The binder covered a helical surface of a phosphate transport regulator from Bifidobacteriaceae, where exposed aromatic and aliphatic side chains lay among charged ones. All structures and binding effects here were predicted by computation, and none should be taken as an experimental result.

Target sequence: MARQKDTFYFEGFRRSADYACQAAKLLSEVMHDFNPGQLRERMDSMHAIEKSADEVRHDMMDELVTAFITPFDREDIDELGHVLDDVTDSIEGVLNRMYYDNVTDMRDDAVQMSDMVVRATESICELVNELPRFRHSKTLRELVFAINTIETDADHLFIESMRTLHTTCTDPLQVFAWHDVYRHLEQCSDDCERVANTIDSIVMKNS

Starting minibinder: DLEELKEELIEVVAELIELVDDEEARYFIIIVAIVIQLIEDDDDDDDEDKKASLIEKFIRIFKIRIKFERERRRRRRRR

In silico complex, binder last:
Amino acid sequence: MARQKDTFYFEGFRRSADYACQAAKLLSEVMHDFNPGQLRERMDSMHAIEKSADEVRHDMMDELVTAFITPFDREDIDELGHVLDDVTDSIEGVLNRMYYDNVTDMRDDAVQMSDMVVRATESICELVNELPRFRHSKTLRELVFAINTIETDADHLFIESMRTLHTTCTDPLQVFAWHDVYRHLEQCSDDCERVANTIDSIVMKNS
Amino acid sequence: DLEELKEELIEVVAELIELVDDEEARYFIIIVAIVIQLIEDDDDDDDEDKKASLIEKFIRIFKIRIKFERERRRRRRRR
């Protein structure tokens, strides 16, 4: 049975994962119905999500400083909180880059990459929901594998999108802008994989 | 003046690379080097206005990025 203090950390991770998923869904929404005139307003909404996620992590770290007993190593709690926060931060980073690189038209492969980030973050939410039961869960490793598979598929799309960009676009400003956005979309899927691998490591250490 | 714009671009990138991680810093250095080389290799003087416009747009984009990175660092210090 999880202790009451253990529930605090698992709930913190669950909330952090949920904010990452909210950020991913907002980014996907922006890309599916792209309007550069609305980017500033959308960035404000995204920043509010990131701020809420940061507060969750801050509260967990404050409790961790004085905790005598934790559900698993303090270093792993700190790392998992950090990599979960990186997902939300990187997703915000994509939207910010669309603004300051002056993206005015949307590319279909970027929309697809953003949808893969949504699927990865939804799988992270499921994985984090299984985490309190990690000693007995039969599905946790399947969820890790699913996230890693999404990352692999996203990396393949990223490579093809990058090649298409550099072989068909002749405007250096557009090549720069989309290179920057694509690379940061790929960073988002890498961050999701880091979450999955961090959880996989925690499970292996405590099994 | 194209030479003045090239100098401003280099100065703006020098400021920007102090605010980003090493990987992004290398990328910005490479992009500026390529843009300057492309402009210098093009001997068509009739395109000077297009060259200046391109540099001005990169300068504008990088200055906006610097503003965002400084705001982000300011918020982190207050935590």

The binder's second and third helices formed the interface, with several hydrophobic side chains gathered around the target's Phe176 and the third helix continuing past the target's Tyr100. Each candidate was made from, and compared with, the best design so far, which I call the reference. All mutations were in the binder.

Glu24Asp and Tyr27Phe, placed together in the starting design, favorably shifted predicted binding. On the second helix, the shorter Asp24 formed a salt bridge with the target's Arg183, where glutamate had paired with Arg97, and it remained near the like-charged Asp180. Phe27 lacked the hydroxyl but kept tyrosine's packing against the target's Phe176 and His179. Neither mutation could be credited alone, and both entered the reference.

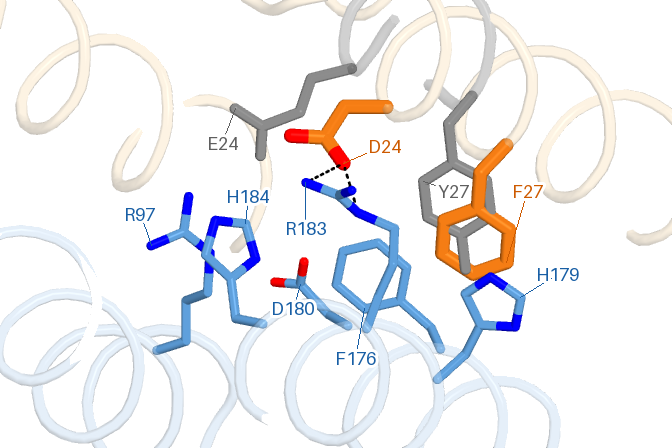
Glu24Asp and Tyr27Phe near the target's Arg97, Phe176, His179, Asp180 and Arg183, with old side chains in gray, new ones in orange and target residues in blue. The close-ups each come from a single predicted structure, whose polar contacts are dashed; only those that persist from model to model count as bonds in the text.

For the Glu23Met and Phe28Asn variant, the modelled interface bound far worse. Methionine could not replace the salt bridge from Glu23 to the target's Arg183, and the small, polar Asn28 only grazed the target's Phe176, against which phenylalanine had packed. Either loss on the second helix could have been responsible.

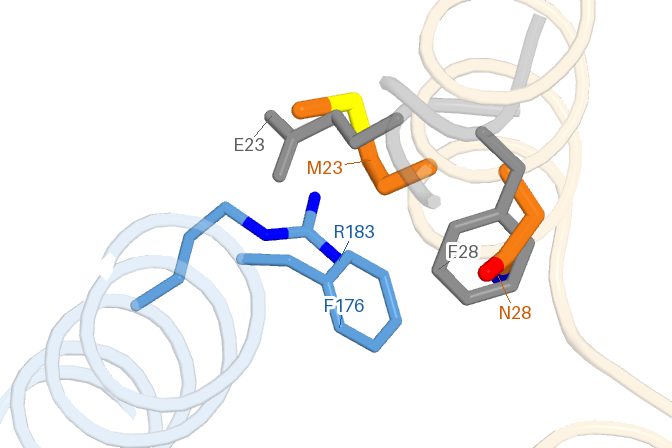
Glu23Met and Phe28Asn with the target's Phe176 and Arg183.

I marked Asp1Gly as probably neutral for predicted binding. The binder's first residue had no lasting contact with the target in either form, so its charge seemed to matter little. The reference was kept.

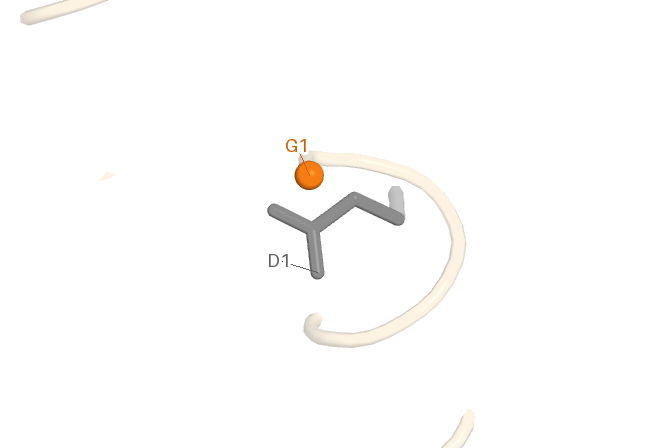
Asp1Gly, with no target residue near enough to draw.

Owing to Arg65Gly, the modelled complex weakened sharply. Arg65, on the binder's third helix, had formed a salt bridge with the target's Asp180 despite lying near Arg97. Glycine made only a glancing contact with the target's Tyr100, and the binder shifted position. In this background, the arginine probably helped hold the helix in place.

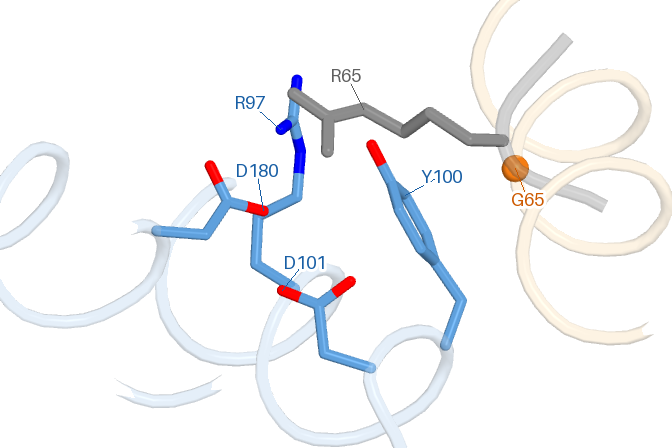
Arg65Gly with the target's Arg97, Tyr100, Asp101 and Asp180.

My read on Phe62Ile was a probable loss in predicted affinity. Phe62, also on the third helix, had rested against the target's Phe176, whereas isoleucine made no stable contact. The shorter, branched side chain apparently could not span the gap as the ring had.

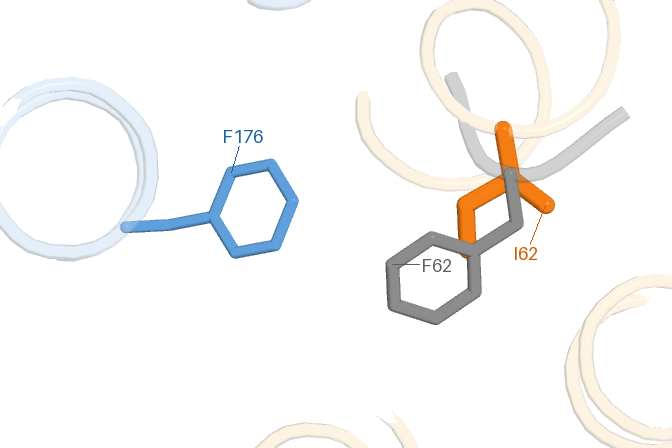
Phe62Ile with the target's Phe176.

With Asp24Pro and Arg78Leu, the predicted complex seemed more loosely bound. Proline removed the salt bridge to the target's Arg183. The binder's Glu23 lost its own bridge to that arginine, and Phe27 came away from the target's Phe176 and His179. Position 78 made no steady contact either way, so I suspected the proline, which lacks both a charge and a backbone amide hydrogen, though it was not tested alone.

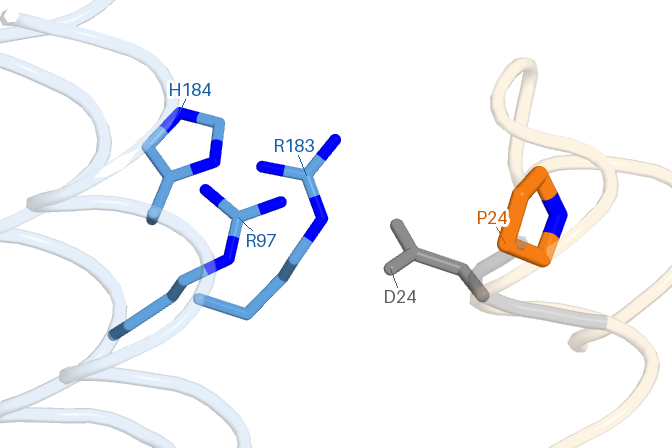
Asp24Pro with the target's Arg97, Arg183 and His184.

Ile31Ser, when introduced into the reference, moved predicted binding in a favorable direction. Serine still touched the target's Phe176, as isoleucine had. The binder's Leu38 now reached the target's Pro172 and its Phe68 regained contact with Tyr99, while its Ile61 left Phe176. A smaller side chain may have let the second helix settle more comfortably. This candidate became the reference.

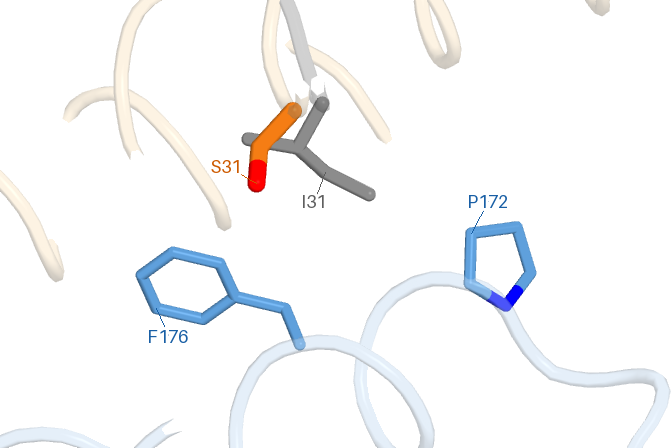
Ile31Ser with the target's Pro172 and Phe176.

The Asp21Ser and Ile64Thr variant was computed to bind better. Position 21, in a binder loop, had no steady target contact before or after. On the third helix, threonine preserved isoleucine's branched shape and its packing on the target's Tyr100 while adding a hydroxyl. The contacts did not explain the gain or say which mutation supplied it. Both were carried forward.

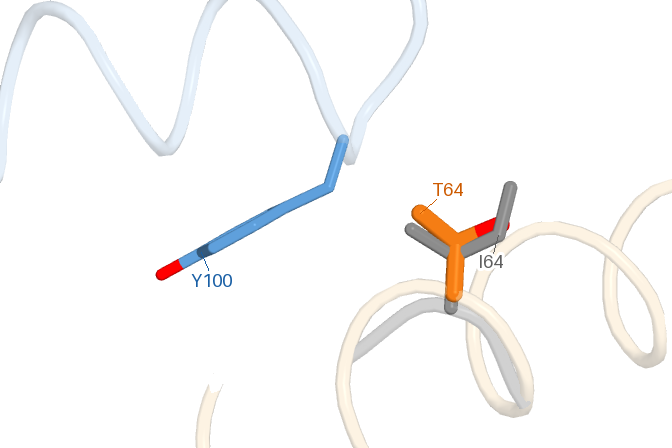
Ile64Thr with the target's Tyr100.

My note on Val13Asn with Leu16Tyr read "probably a much worse binder", going by the prediction. Both sat on the first helix, and neither contacted the target steadily before or after. Even so, the binder's Asp24 lost its bridge to the target's Arg97, which the reference by now had, and Phe27 left the target's Asp180. The binder's Arg65 gained a bridge to the target's Asp101. Altered packing among the binder's helices may have reached the interface indirectly.

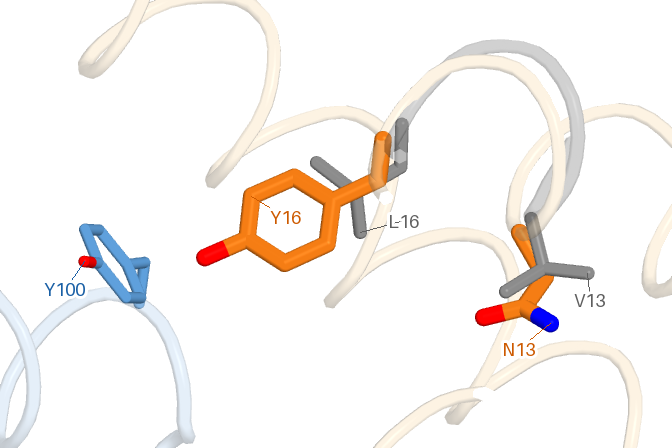
Val13Asn and Leu16Tyr with the target's Tyr100.

As a result of Leu16Tyr alone, the predicted complex became much weaker, so Val13Asn was not needed for such a loss. Tyr16 again made no steady target contact. The binder's Glu23 and Asp24 lost their bridges to the target's Arg183 and Arg97, respectively, and Arg65 again paired with the target's Asp101. The bulkier ring seemed hard to accommodate in these surroundings.

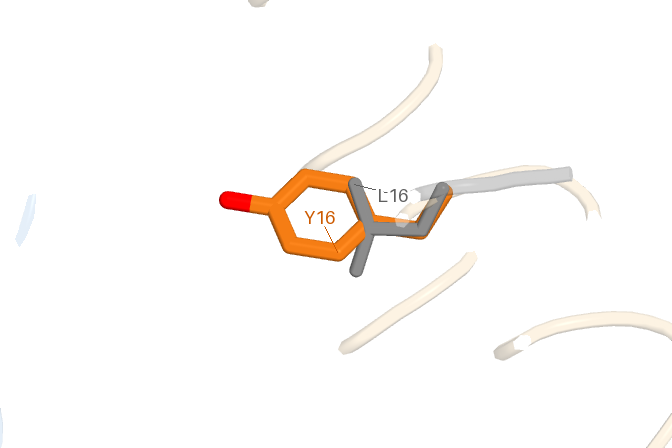
Leu16Tyr, with no target residue within drawing range.

I read Leu16Tyr combined with Arg65Gly as probably making no real difference to predicted affinity, although each had been very costly separately. Glycine gave up the arginine's salt bridge to the target's Asp180 and its hydrogen bond to Tyr100. Tyr16, however, now hydrogen-bonded to the target's Arg97, and the binder's Asp24 to the target's His184. Removing the arginine may have opened room for the tyrosine, which partly took its place at the interface. The reference stayed unchanged.

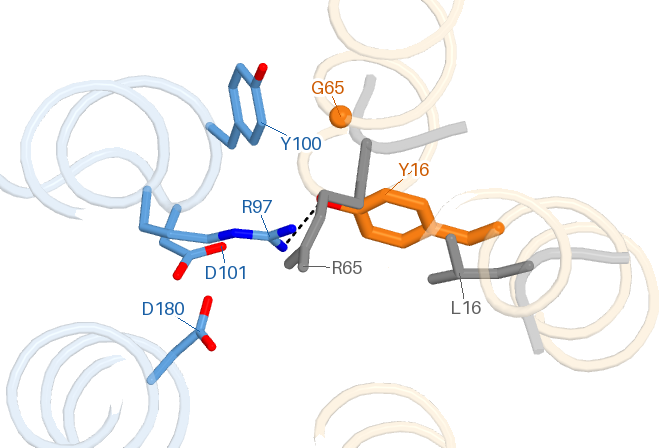
Leu16Tyr and Arg65Gly with the target's Arg97, Tyr100, Asp101 and Asp180.

With Arg60Gln, the modelled complex seemed just as tightly bound. This third-helix position had no lasting target contact as either residue, which fitted its tolerance for losing the charge. The binder's Glu23 added some packing against the target's Arg183 without evident benefit, and the mutation was not kept.

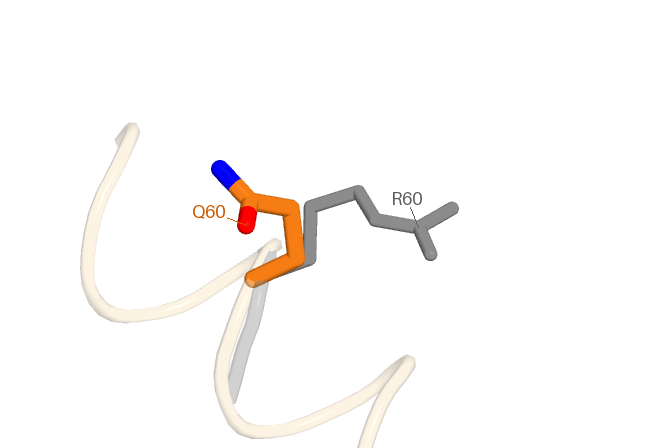
Arg60Gln, with no target residue close enough to show.

Phe58Ile and Arg72Lys, placed together in the reference, shifted predicted binding very unfavorably. Phe58 had spanned the target's Pro172, Leu173 and Phe176 from the third helix, but isoleucine reached only Leu173. Lys72 maintained the salt bridge to the target's Asp89. The lost ring was therefore the likelier cause, although the pair did not isolate it.

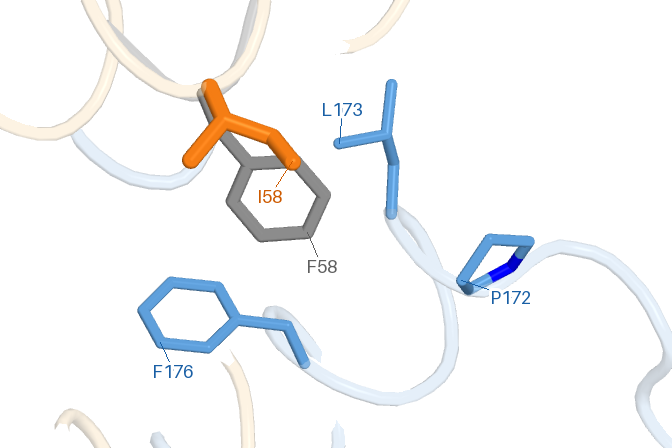
Phe58Ile with the target's Pro172, Leu173 and Phe176.

For the Leu16Tyr and Asp46Gly variant, the interface was predicted to bind far worse. Neither Tyr16 nor loop position 46 held a target contact. The binder's Arg65 once more bridged to the target's Asp101, while its Ile61 left that residue and its Phe27 left the target's Asp180. This resembled the result for tyrosine alone, with no rescue from the loop glycine.

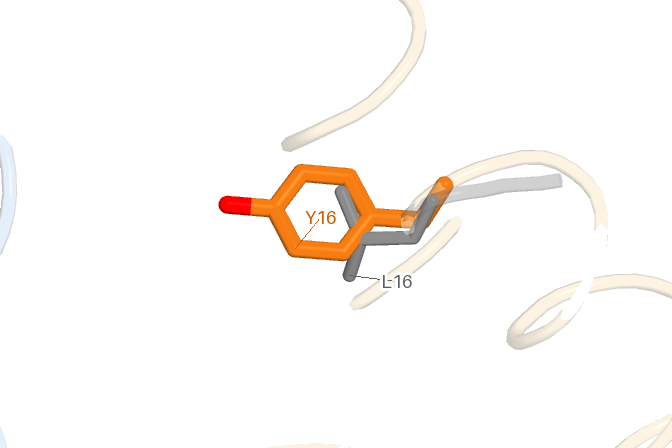
Leu16Tyr, with no target residue near enough to appear.

I annotated Leu16Tyr with Lys67Glu as probably a far poorer binder in the model. Neither position engaged the target steadily. As with tyrosine alone, the binder's Glu23 and Asp24 lost their bridges to the target's Arg183 and Arg97, and Arg65 paired with the target's Asp101. Reversing a charge on the third helix did not relieve the apparent conflict between Tyr16 and Arg65.

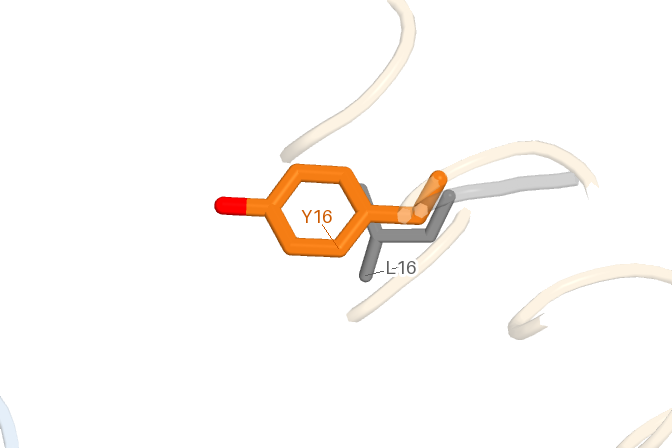
Leu16Tyr, shown without target residues because none lay close enough.

Owing to Phe58Trp, the computed complex weakened. Tryptophan still contacted the target's Pro172, Leu173 and Phe176, but the binder's Leu54 came off Pro172, its Phe27 left the target's Asp180, and its Asp24 lost the bridge to Arg97. The larger ring probably displaced its neighbors, suggesting that phenylalanine was close to the ideal size here.

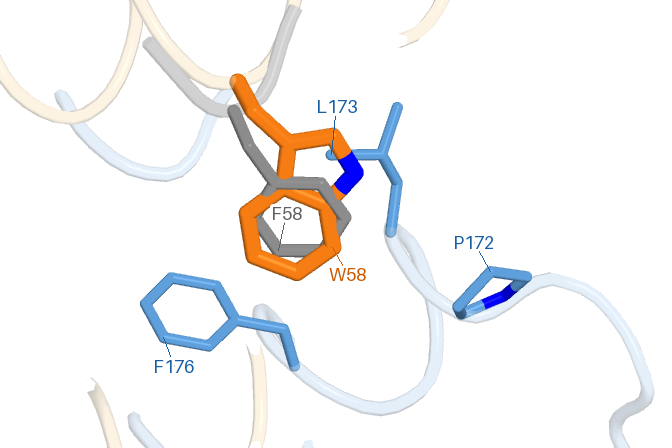
Phe58Trp with the target's Pro172, Leu173 and Phe176.

My take on Ser31Leu with Phe68Ile was a probable large loss in predicted affinity. Leu31 still touched the target's Phe176, but the binder's Phe58 lost contact with the target's Pro172. On the third helix, Ile68 kept the target's Tyr99 and Tyr100 but fell short of Met43, which phenylalanine had reached. Renewed bulk at 31 and reduced reach at 68 were both plausible causes, and they could not be separated.

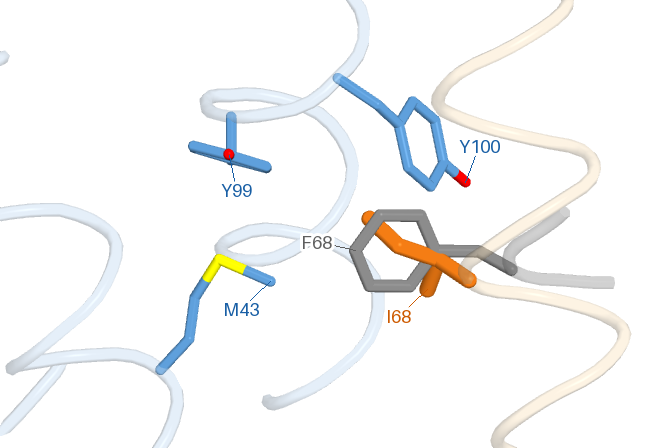
Phe68Ile with the target's Met43, Tyr99 and Tyr100.

The best design overall was the reference carrying Asp21Ser, Glu24Asp, Tyr27Phe, Ile31Ser and Ile64Thr. It was predicted to bind far better than the start, with a confidently modelled interface.

Final sequence: DLEELKEELIEVVAELIELVSDEDARFFIISVAIVIQLIEDDDDDDDEDKKASLIEKFIRIFKTRIKFERERRRRRRRR

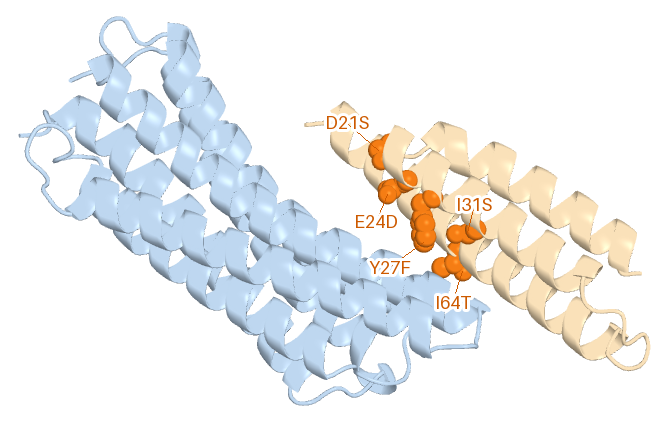
The whole final complex, with the target in pale blue, the binder in pale orange and side chains that differ from the start as orange spheres.

Taken together, the predictions favored a closely fitted aromatic cluster around the target's Phe176 and the adjoining Pro172 and Leu173. The binder supplied phenylalanines at 27, 28, 58 and 62, with the most direct evidence at 58 and 62, and did better with serine than isoleucine at 31. Farther along, Thr64 and Phe68 covered the target's Tyr100, with Phe68 extending to Met43 and Tyr99.

Around that cluster, the favored designs matched the target's charges. Acidic side chains at binder positions 23 and 24 met the target's Arg183 and Arg97, and the binder's Arg65 met Asp180. The binder's Arg72 and Arg76 paired with the target's Asp89, and Arg79 with Asp54, though those bridges were never tested individually.

The predictions argued against replacing the interface phenylalanines with smaller side chains, enlarging position 58, and putting proline at 24, although several of those changes were seen only in pairs. They also disfavored either Tyr16 or Gly65 without the other, and even together those two only matched the reference.